# Nanobody substitutions against a conserved domain protein from Acaryochloris

Target, the Acaryochloris protein or possibly one domain of it: MAENGVQDRVKLVFSDILDIDLQTISDDLGPDNCDSWDSMNNLRLITALEEEFSISFSMEEISSMVDISRVFELIESKS

Starting binder, a 124-residue nanobody (VHH): EVQLVESGGGLVRAGGSLRLSCAASLRTSSGSISLMGWFRQDPGKEREFVAAILTKNGLSSYPDSVKGRFTISKDNARNAVYLQMNNLKPEDTAVYYCAVDLISSSNRRLYEYWGQGTQVTVSS

A model of the two together, with the target as the first chain:
């Protein structure tokens, strides 16, 4: 439940920021397959994730966020 | 909740430069400014994204139309954001708006706040 709790919380943030249905979010969601994941919303996702999980991302970590699965990995490694 | 004060617009010849400034103040709000940025709008058209910067780490983003010519920067001590616009072209003529995102500490939702806009006119 704890690991799934992180991913569920991430997906809720993505659904809210990107204005997409939660049930359409697959583990390979990324800017290349999601039109609403543009450069502005990428910054909004970063800030919303930092607030949701009380963490900070480095610039290197941010540049590595090529899909939602990478986001799961980063957040799990910081908890 | 957030008050924005914009300055720095004006008339400039093509190839010239301008620096826009926007100072943000939080009144008694429960939250933090997470993102600051600039948008522009021609009459009768939709607003166009110009630049944005994360307040925590300074990561910035620009569309191709201004990349390499415009630079956004921040001053956290003054709660301010700046847009340095170099090599200006007539097509950069627009009203430029400062905008901020506030993340409310109570419900973690994003709230957008907008300035009144400042006119930038680039003559050929």
């Amino acid at each position: 439940m704890a690991e799934n709790g992180v991913q569920d919380r991430v997906k809720l943030v993505f659904s809210d920021i990107l204005d997409i249905d939660l049930q359409t979010i697959s583990d390979d969601l990324g800017p290349d397959n999601c039109d609403s994941w543009d450069s502005m919303n990428n910054l909004r996702l970063i800030t919303a994730l930092e607030e949701e999980f009380s963490i900070s991302f480095s610039m290197e970590e941010i540049s590595s966020m090529v899909d939602i699965s990478r986001v799961f990995e980063l957040i799990e490694s910081k908890s | 909740e957030v008050q924005l004060v914009e300055s720095g617009g004006g008339l400039v010849r093509a190839g010239g430069s301008l620096r826009l400034s926007c100072a943000a103040s939080l009144r008694t709000s429960s939250g933090s400014i997470s993102l600051m940025g600039w948008f522009r709008q021609d009459p009768g058209k939709e607003r166009e994204f110009v630049a944005a910067i994360l307040t925590k780490n300074g990561l910035s983003s620009y569309p191709d139309s201004v990349k390499g010519r415009f630079t956004i920067s921040k001053d956290n001590a003054r709660n301010a954001v700046y847009l340095q616009m170099n090599n200006l072209k007539p097509e950069d003529t627009a009203v430029y708006y400062c905008a901020v995102d506030l993340i409310s500490s109570s419900n973690r939702r994003l709230y957008e706040y907008w300035g009144q806009g400042t006119q930038v006119t680039v003559s050929s």

The site is mostly helical. One stretch of the target contributes R9, L12, V13, D16 and I17, and another runs from S39 to E52, mixing the hydrophobic M40, L43 and I46 with R44, T47 and three glutamates. A loop at S56 to S58 then leads to M59 and I62.

All structures and binding outcomes here are computed predictions, not measurements. Numbering is sequential along each chain and follows no antibody scheme. Each candidate is compared with the working design, the best so far. At first that is the starting nanobody, which the model cannot place confidently on the target.

## The three CDR loops

The first candidate, G58->A in CDR2, leaves predicted affinity about the same. The added methyl group finds no consistent contact with the target, and the glycine stays.

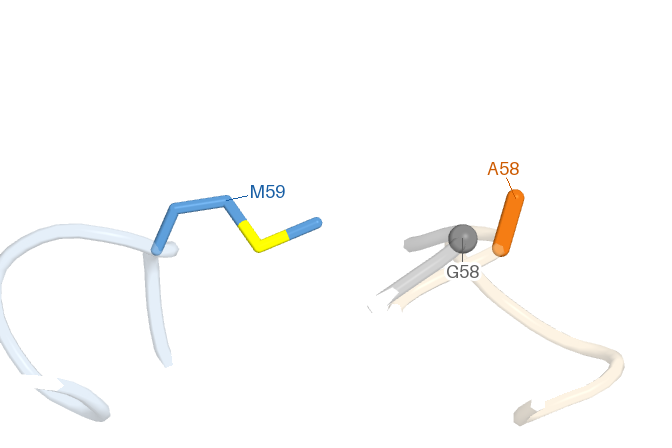
G58->A near target M59, with the old side chain in gray, the new one in orange and target residues in blue. Dashes in these pictures mark polar contacts in a single prediction; the text follows the consensus of the predictions, so the two can differ.

D101->R in CDR3 is expected to reduce affinity. It reverses a charge, but neither version has a reliable pose, so contacts cannot explain the loss. The substitution is dropped.

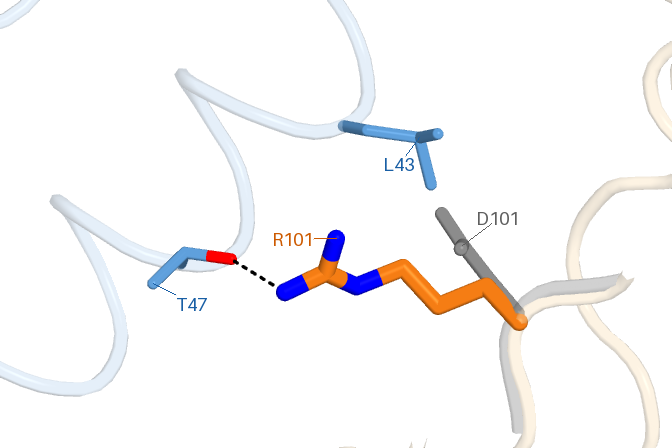
D101->R near target L43 and T47, with the old binder laid onto the new pose.

L35->I/K56->R/N57->L is predicted to bind more tightly, and a defined pose now appears. In CDR1, I35 rests against target M40, L43 and R44. In CDR2, R56 forms a salt bridge with target E50, lies along target S56 and hydrogen bonds to the backbone of target F57, while the binder's L57 meets target M59.

The chemistry is sensible. Two aliphatic side chains cover greasy surface, and arginine's guanidinium can serve a carboxylate and a backbone carbonyl at once. The three substitutions arrive together, so none can claim the gain alone. All enter the working design.

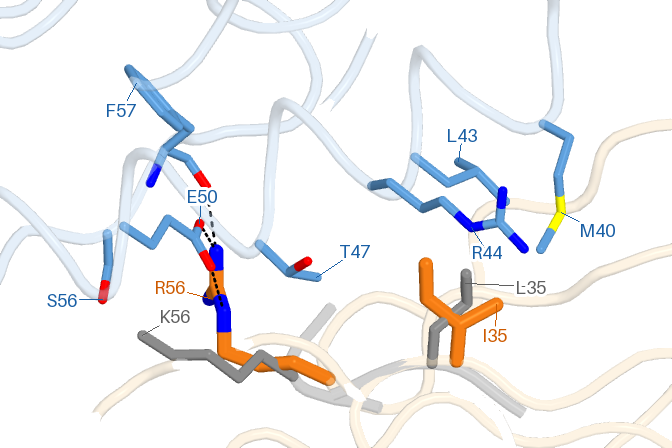
L35->I and K56->R with target M40, L43, R44, E50, S56 and F57.

## CDR2 and its neighbors along the target's L43 to M59 face

With R56->G/L59->V/R108->F, predicted affinity decreases sharply and the pose becomes uncertain. Glycine has no side chain to reach target E50. Valine is shorter than the leucine that touched target L43 and M59, and phenylalanine replaces a CDR3 arginine that lay against the acidic target E52. Any of these could hurt, and none is kept.

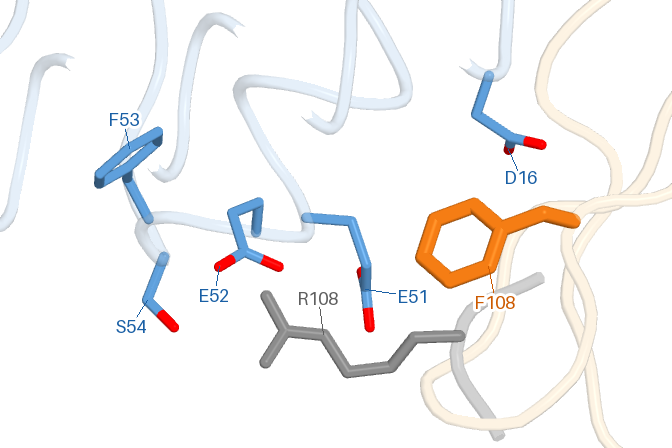
R108->F near target D16, E51 and E52, with the variant laid onto the earlier design's pose.

R56->V on its own is predicted to bind far more weakly. Valine can supply neither the salt bridge to target E50 nor the side-chain hydrogen bond to the target F57 backbone, and no dependable pose remains. This isolates position 56 and suggests that the arginine's polar contacts anchor the loop. R56 stays.

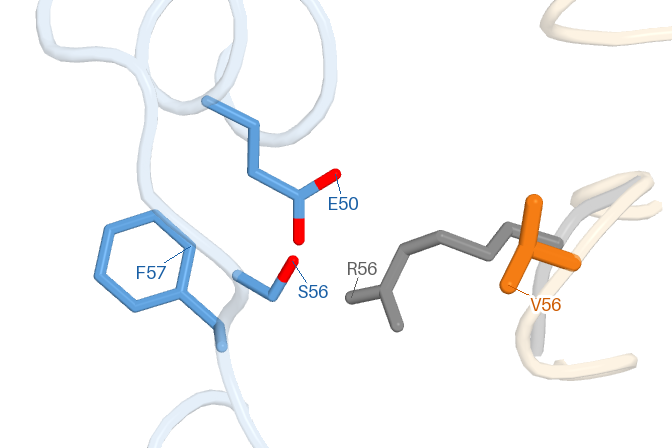
R56->V beside target E50, S56 and F57, with the variant laid onto the earlier design's pose.

R56->L/L59->W/S61->L is expected to reduce affinity greatly, and again the model cannot settle on a pose. Besides removing the arginine, it puts a bulky indole where leucine fitted against target L43 and M59, and takes away the hydroxyl with which S61 bonded to target S39. Losing R56 may be explanation enough, so the discarded candidate says little about the other two positions.

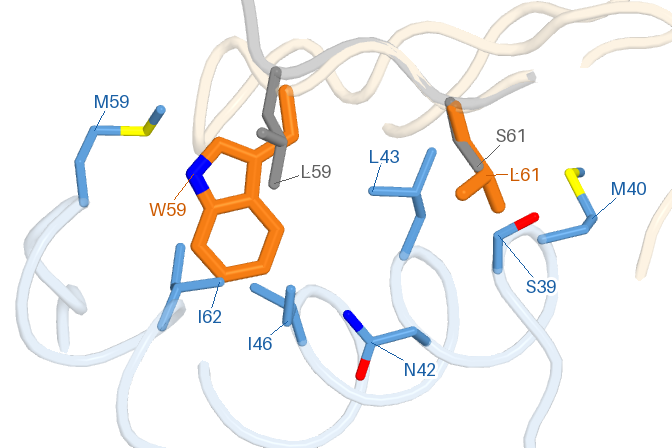
L59->W and S61->L among target S39, L43, M59 and I62, with the variant laid onto the earlier design's pose.

Predicted affinity decreases with L54->D. The leucine only grazes target L43, I46 and T47, yet the aspartate version has no reliable placement. A carboxylate beside that largely nonpolar patch would probably shed water without gaining a partner. Leucine is retained.

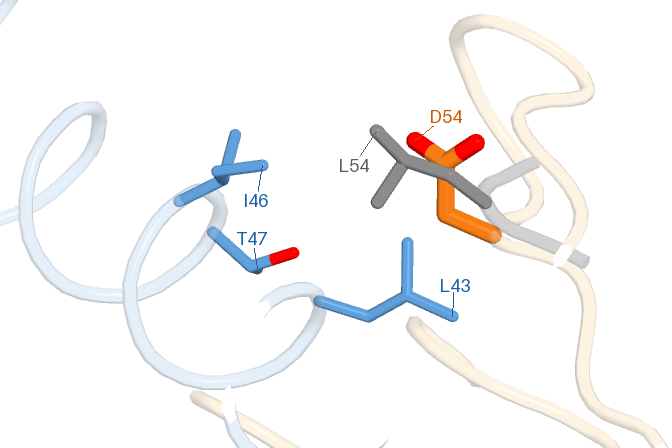
L54->D beside target L43, I46 and T47.

The next candidate, S34->E/L54->E/R56->L, is predicted to bind much more weakly and is set aside. The small CDR1 serine against target T47 becomes a long acid, a second acid lands by the nonpolar patch, and the bridge to target E50 goes. The pose is lost, and the blame cannot be divided.

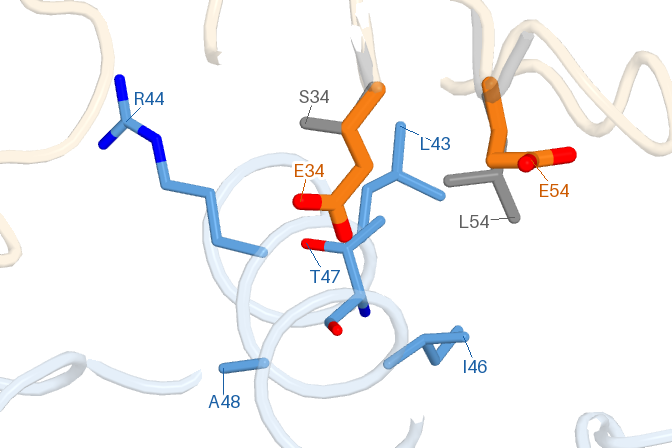
S34->E and L54->E near target L43, R44, I46 and T47, with the variant laid onto the earlier design's pose.

For I53->Y/D101->R/R108->P, predicted affinity falls steeply. In the working design, I53 brushes target L43, D101 forms a salt bridge with target R44, and R108 lies against target E52. Arginine at 101 would turn an attraction into a repulsion, which fits its earlier result. The larger tyrosine and the backbone-restricting proline could contribute too, but with no trustworthy pose these are inferences. The working design is unchanged.

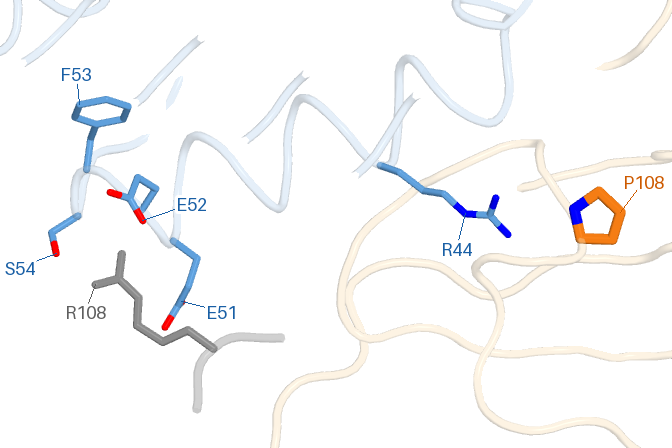
R108->P near target E51, E52 and F53, with the variant laid onto the earlier design's pose.

T55->I is expected to enhance affinity. Neither residue at this CDR2 position holds a steady contact with the target, and the differences appear elsewhere. The binder's S61 gains a hydrogen bond to the backbone of target S39, while R108 leaves target E52 and L110 leaves target I17. The isoleucine may influence how the loop sits, though the contacts do not really explain the gain. It joins the working design.

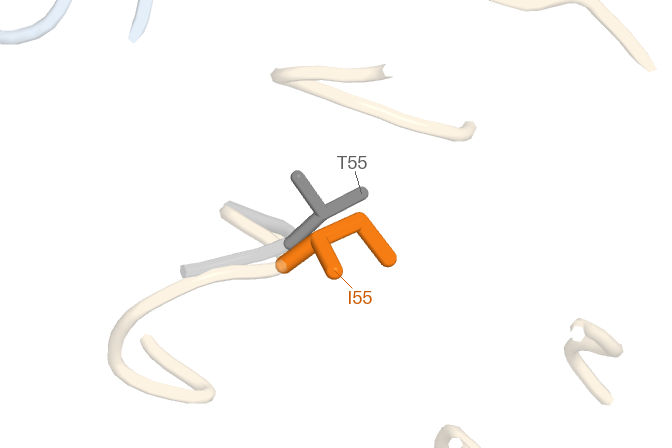
T55->I, with no target residue close enough to be drawn.

S105->R in CDR3 makes no appreciable difference to predicted affinity. The serine has no regular partner, and the arginine only skims target E51 without forming a salt bridge. Having an opposite charge nearby is apparently not enough, and S105 stays.

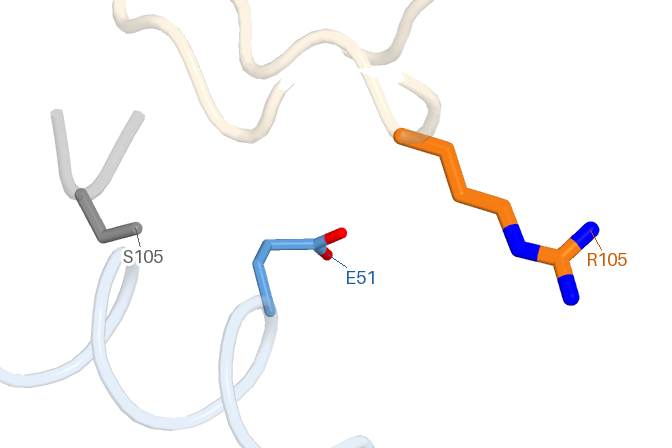
S105->R near target E51, with the old binder laid onto the new pose.

I53->T/L57->R/S104->G is predicted to bind far more weakly and is not carried forward. Of the three original residues, I53 touches target L43 lightly and S104 makes no lasting contact, whereas L57 sits against target M59. That makes position 57 the natural suspect for the vanished pose, although this candidate cannot establish it.

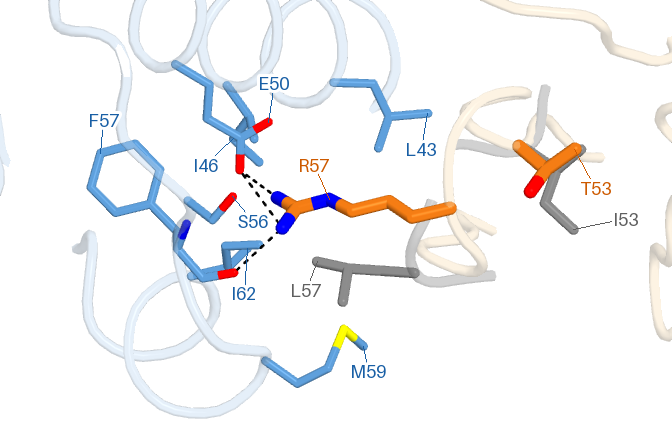
L57->R and I53->T with target L43, I46, E50, M59 and I62.

L57->R alone also brings a large decrease in predicted affinity, so it is sufficient for a loss of that kind. A charged group replaces the leucine on target M59, and the model no longer places the binder with confidence. Arginine suits binder position 56, but one residue along, the target appears to want a hydrophobic partner. L57 is kept.

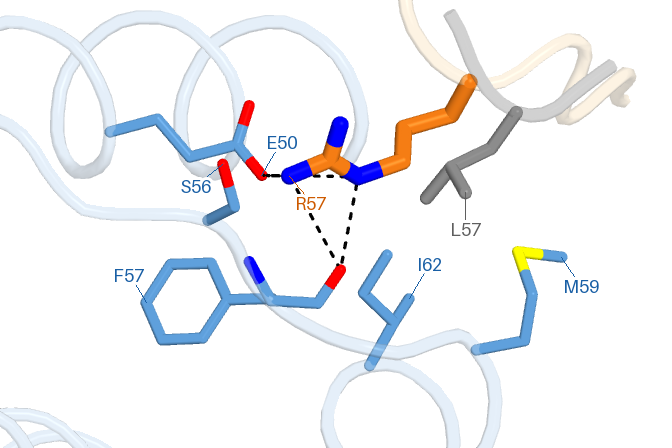
L57->R near target E50, F57, M59 and I62.

L59->H is expected to reduce affinity substantially. This time a pose survives. The histidine keeps contact with target M59 and reaches target I62, but gives up target L43. Meanwhile the binder's F49 picks up target S39, and L54 settles onto target L43 and I46. These additions evidently do not compensate, perhaps because a flat, polar imidazole fits this hydrophobic cluster less well than leucine, which stays.

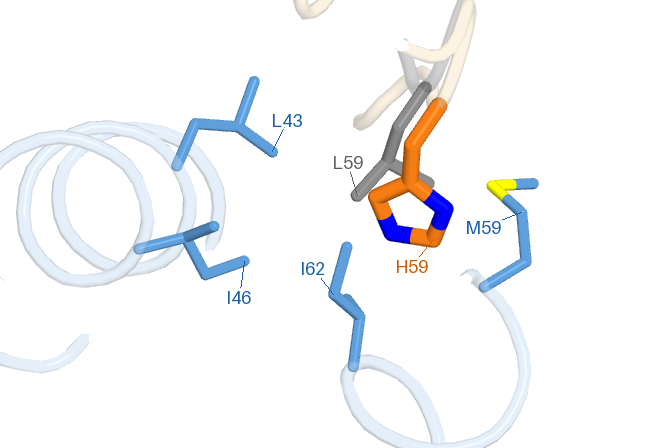
L59->H among target L43, I46, M59 and I62.

## CDR3 beside target R44, T47 and E51

Predicted affinity increases with D101->I. The aspartate that earlier bridged to target R44 makes only glancing contact with it in the current working design, so there is little to lose. Isoleucine lies against R44, plausibly using the hydrocarbon stem of that side chain. This fits the results for arginine at 101, since isoleucine offers packing without bringing a like charge.

Elsewhere on the binder, S34 gains a hydrogen bond to target T47, L110 gains contact with target I17 and T47, and S61 loses its hydrogen bonds to target S39. The benefit may therefore come partly from a resettled interface. I101 is carried forward.

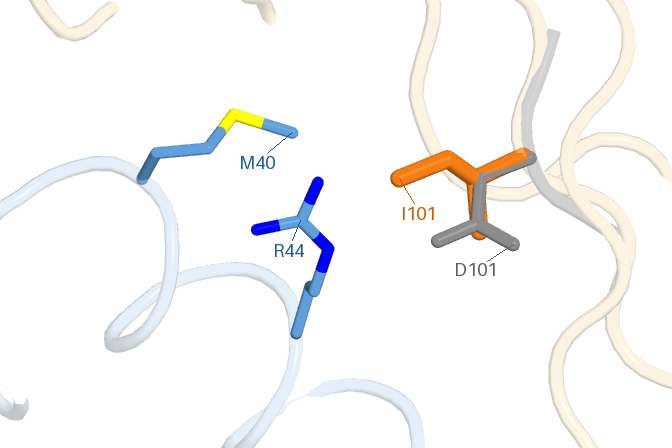
D101->I beside target M40 and R44.

I103->P is predicted to bind more tightly too. Proline touches the same target residues as isoleucine, T47 and E51. The visible change is at the binder's R108, which moves off target E51 and onto target L12, V13 and D16. Proline restricts the backbone, so it may hold CDR3 in a shape that reaches this second helix. It becomes part of the working design.

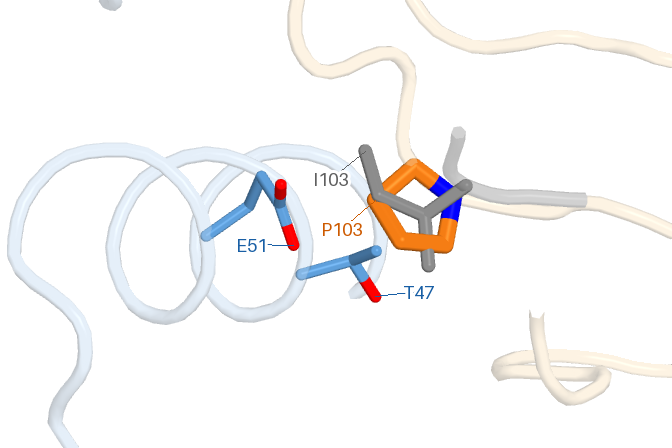
I103->P against target T47 and E51.

## CDR1 and CDR2 from target M40 to F57

With I35->M, predicted affinity decreases markedly. By now the isoleucine rests on target L43 alone, while methionine reaches target M40, L43 and R44. The binder's L54 gains packing on target L43 and I46, and S61 on target L43, but S34 loses its packing on target T47. The broader contact does not explain the result. Possibly the compact, branched isoleucine seats CDR1 better than a long, flexible chain. I35 is retained.

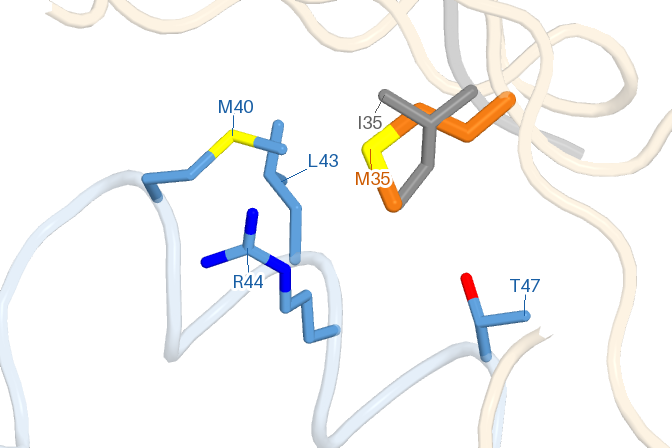
I35->M with target M40, L43, R44 and T47.

R56->F is expected to reduce affinity severely. The ring is large and flat, but it cannot replace the salt bridge to target E50 or the hydrogen bond to the target F57 backbone, and the pose becomes unreliable. Together with the valine result, this suggests that the position needs charge and hydrogen bond donors, whatever its bulk. Arginine stays.

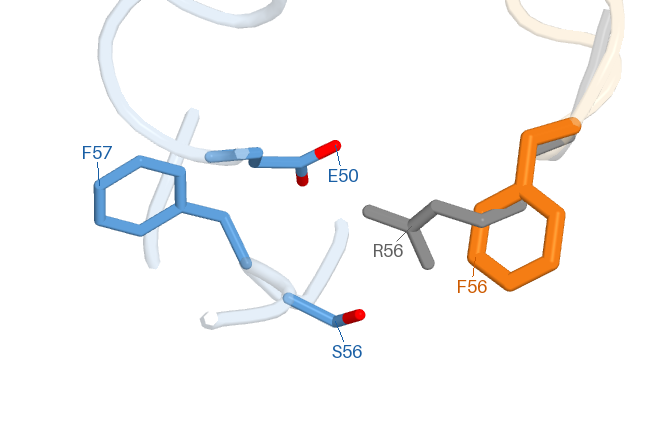
R56->F beside target E50, S56 and F57, with the variant laid onto the earlier design's pose.

S34->A leaves predicted affinity essentially unchanged. Alanine still sits against target T47 but cannot make the serine's hydrogen bond, so that bond seems to add little. The working design keeps serine.

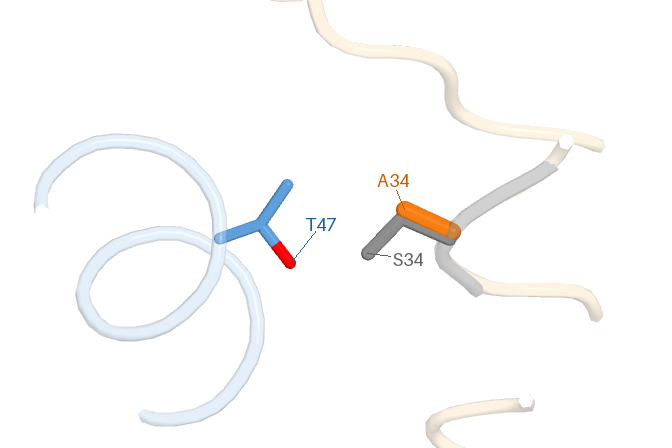
S34->A against target T47.

## The interface as a whole

The best design carries L35->I/T55->I/K56->R/N57->L/D101->I/I103->P. It is predicted to bind far more tightly than the starting nanobody, and its modelled interface is confident.

Final sequence: EVQLVESGGGLVRAGGSLRLSCAASLRTSSGSISIMGWFRQDPGKEREFVAAILIRLGLSSYPDSVKGRFTISKDNARNAVYLQMNNLKPEDTAVYYCAVILPSSSNRRLYEYWGQGTQVTVSS

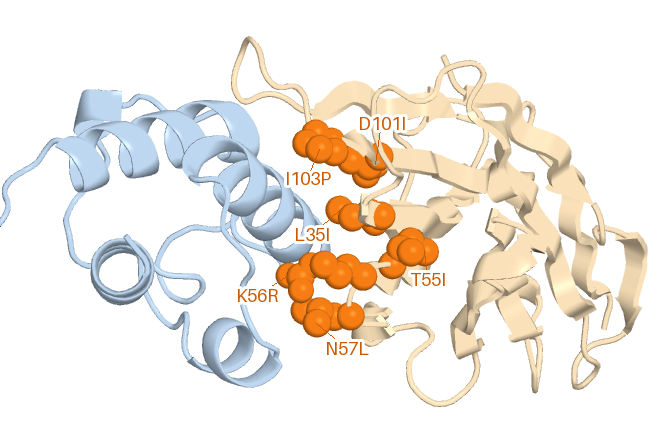
The whole final complex, with the target in pale blue, the binder in pale orange and side chains that differ from the start as orange spheres.

The predictions favor a binder with a precise polar anchor next to well-fitted hydrophobic side chains. The anchor is arginine at binder position 56, engaging target E50 and the backbone of target F57. Leucines at binder positions 57 and 59 cover target M59, with L59 also reaching target L43 and I62, and isoleucine at 35 rests on target L43. The binder's F39, F49 and A52 gather around target M40, although none of them is varied here.

In CDR3, the predictions favor isoleucine at 101 and proline at 103, the latter against target T47 and E51. The binder's L110 spans target I17, R44, T47 and A48, and its E112 forms a salt bridge with target R44. Its R108 lies along target L12, V13 and D16 and bridges to target E52, despite the like charge of target R9 nearby. Isoleucine at 55 is favored without any steady contact, and position 34 accepts serine or alanine.

The substitutions to avoid, by these predictions, are a nonpolar residue at binder position 56, arginine at 57 or 101, aspartate at 54, histidine at 59 and methionine at 35. The last two show that touching additional target residues can go with much weaker predicted binding, so judge a side chain by how its shape and polarity suit the surface it meets.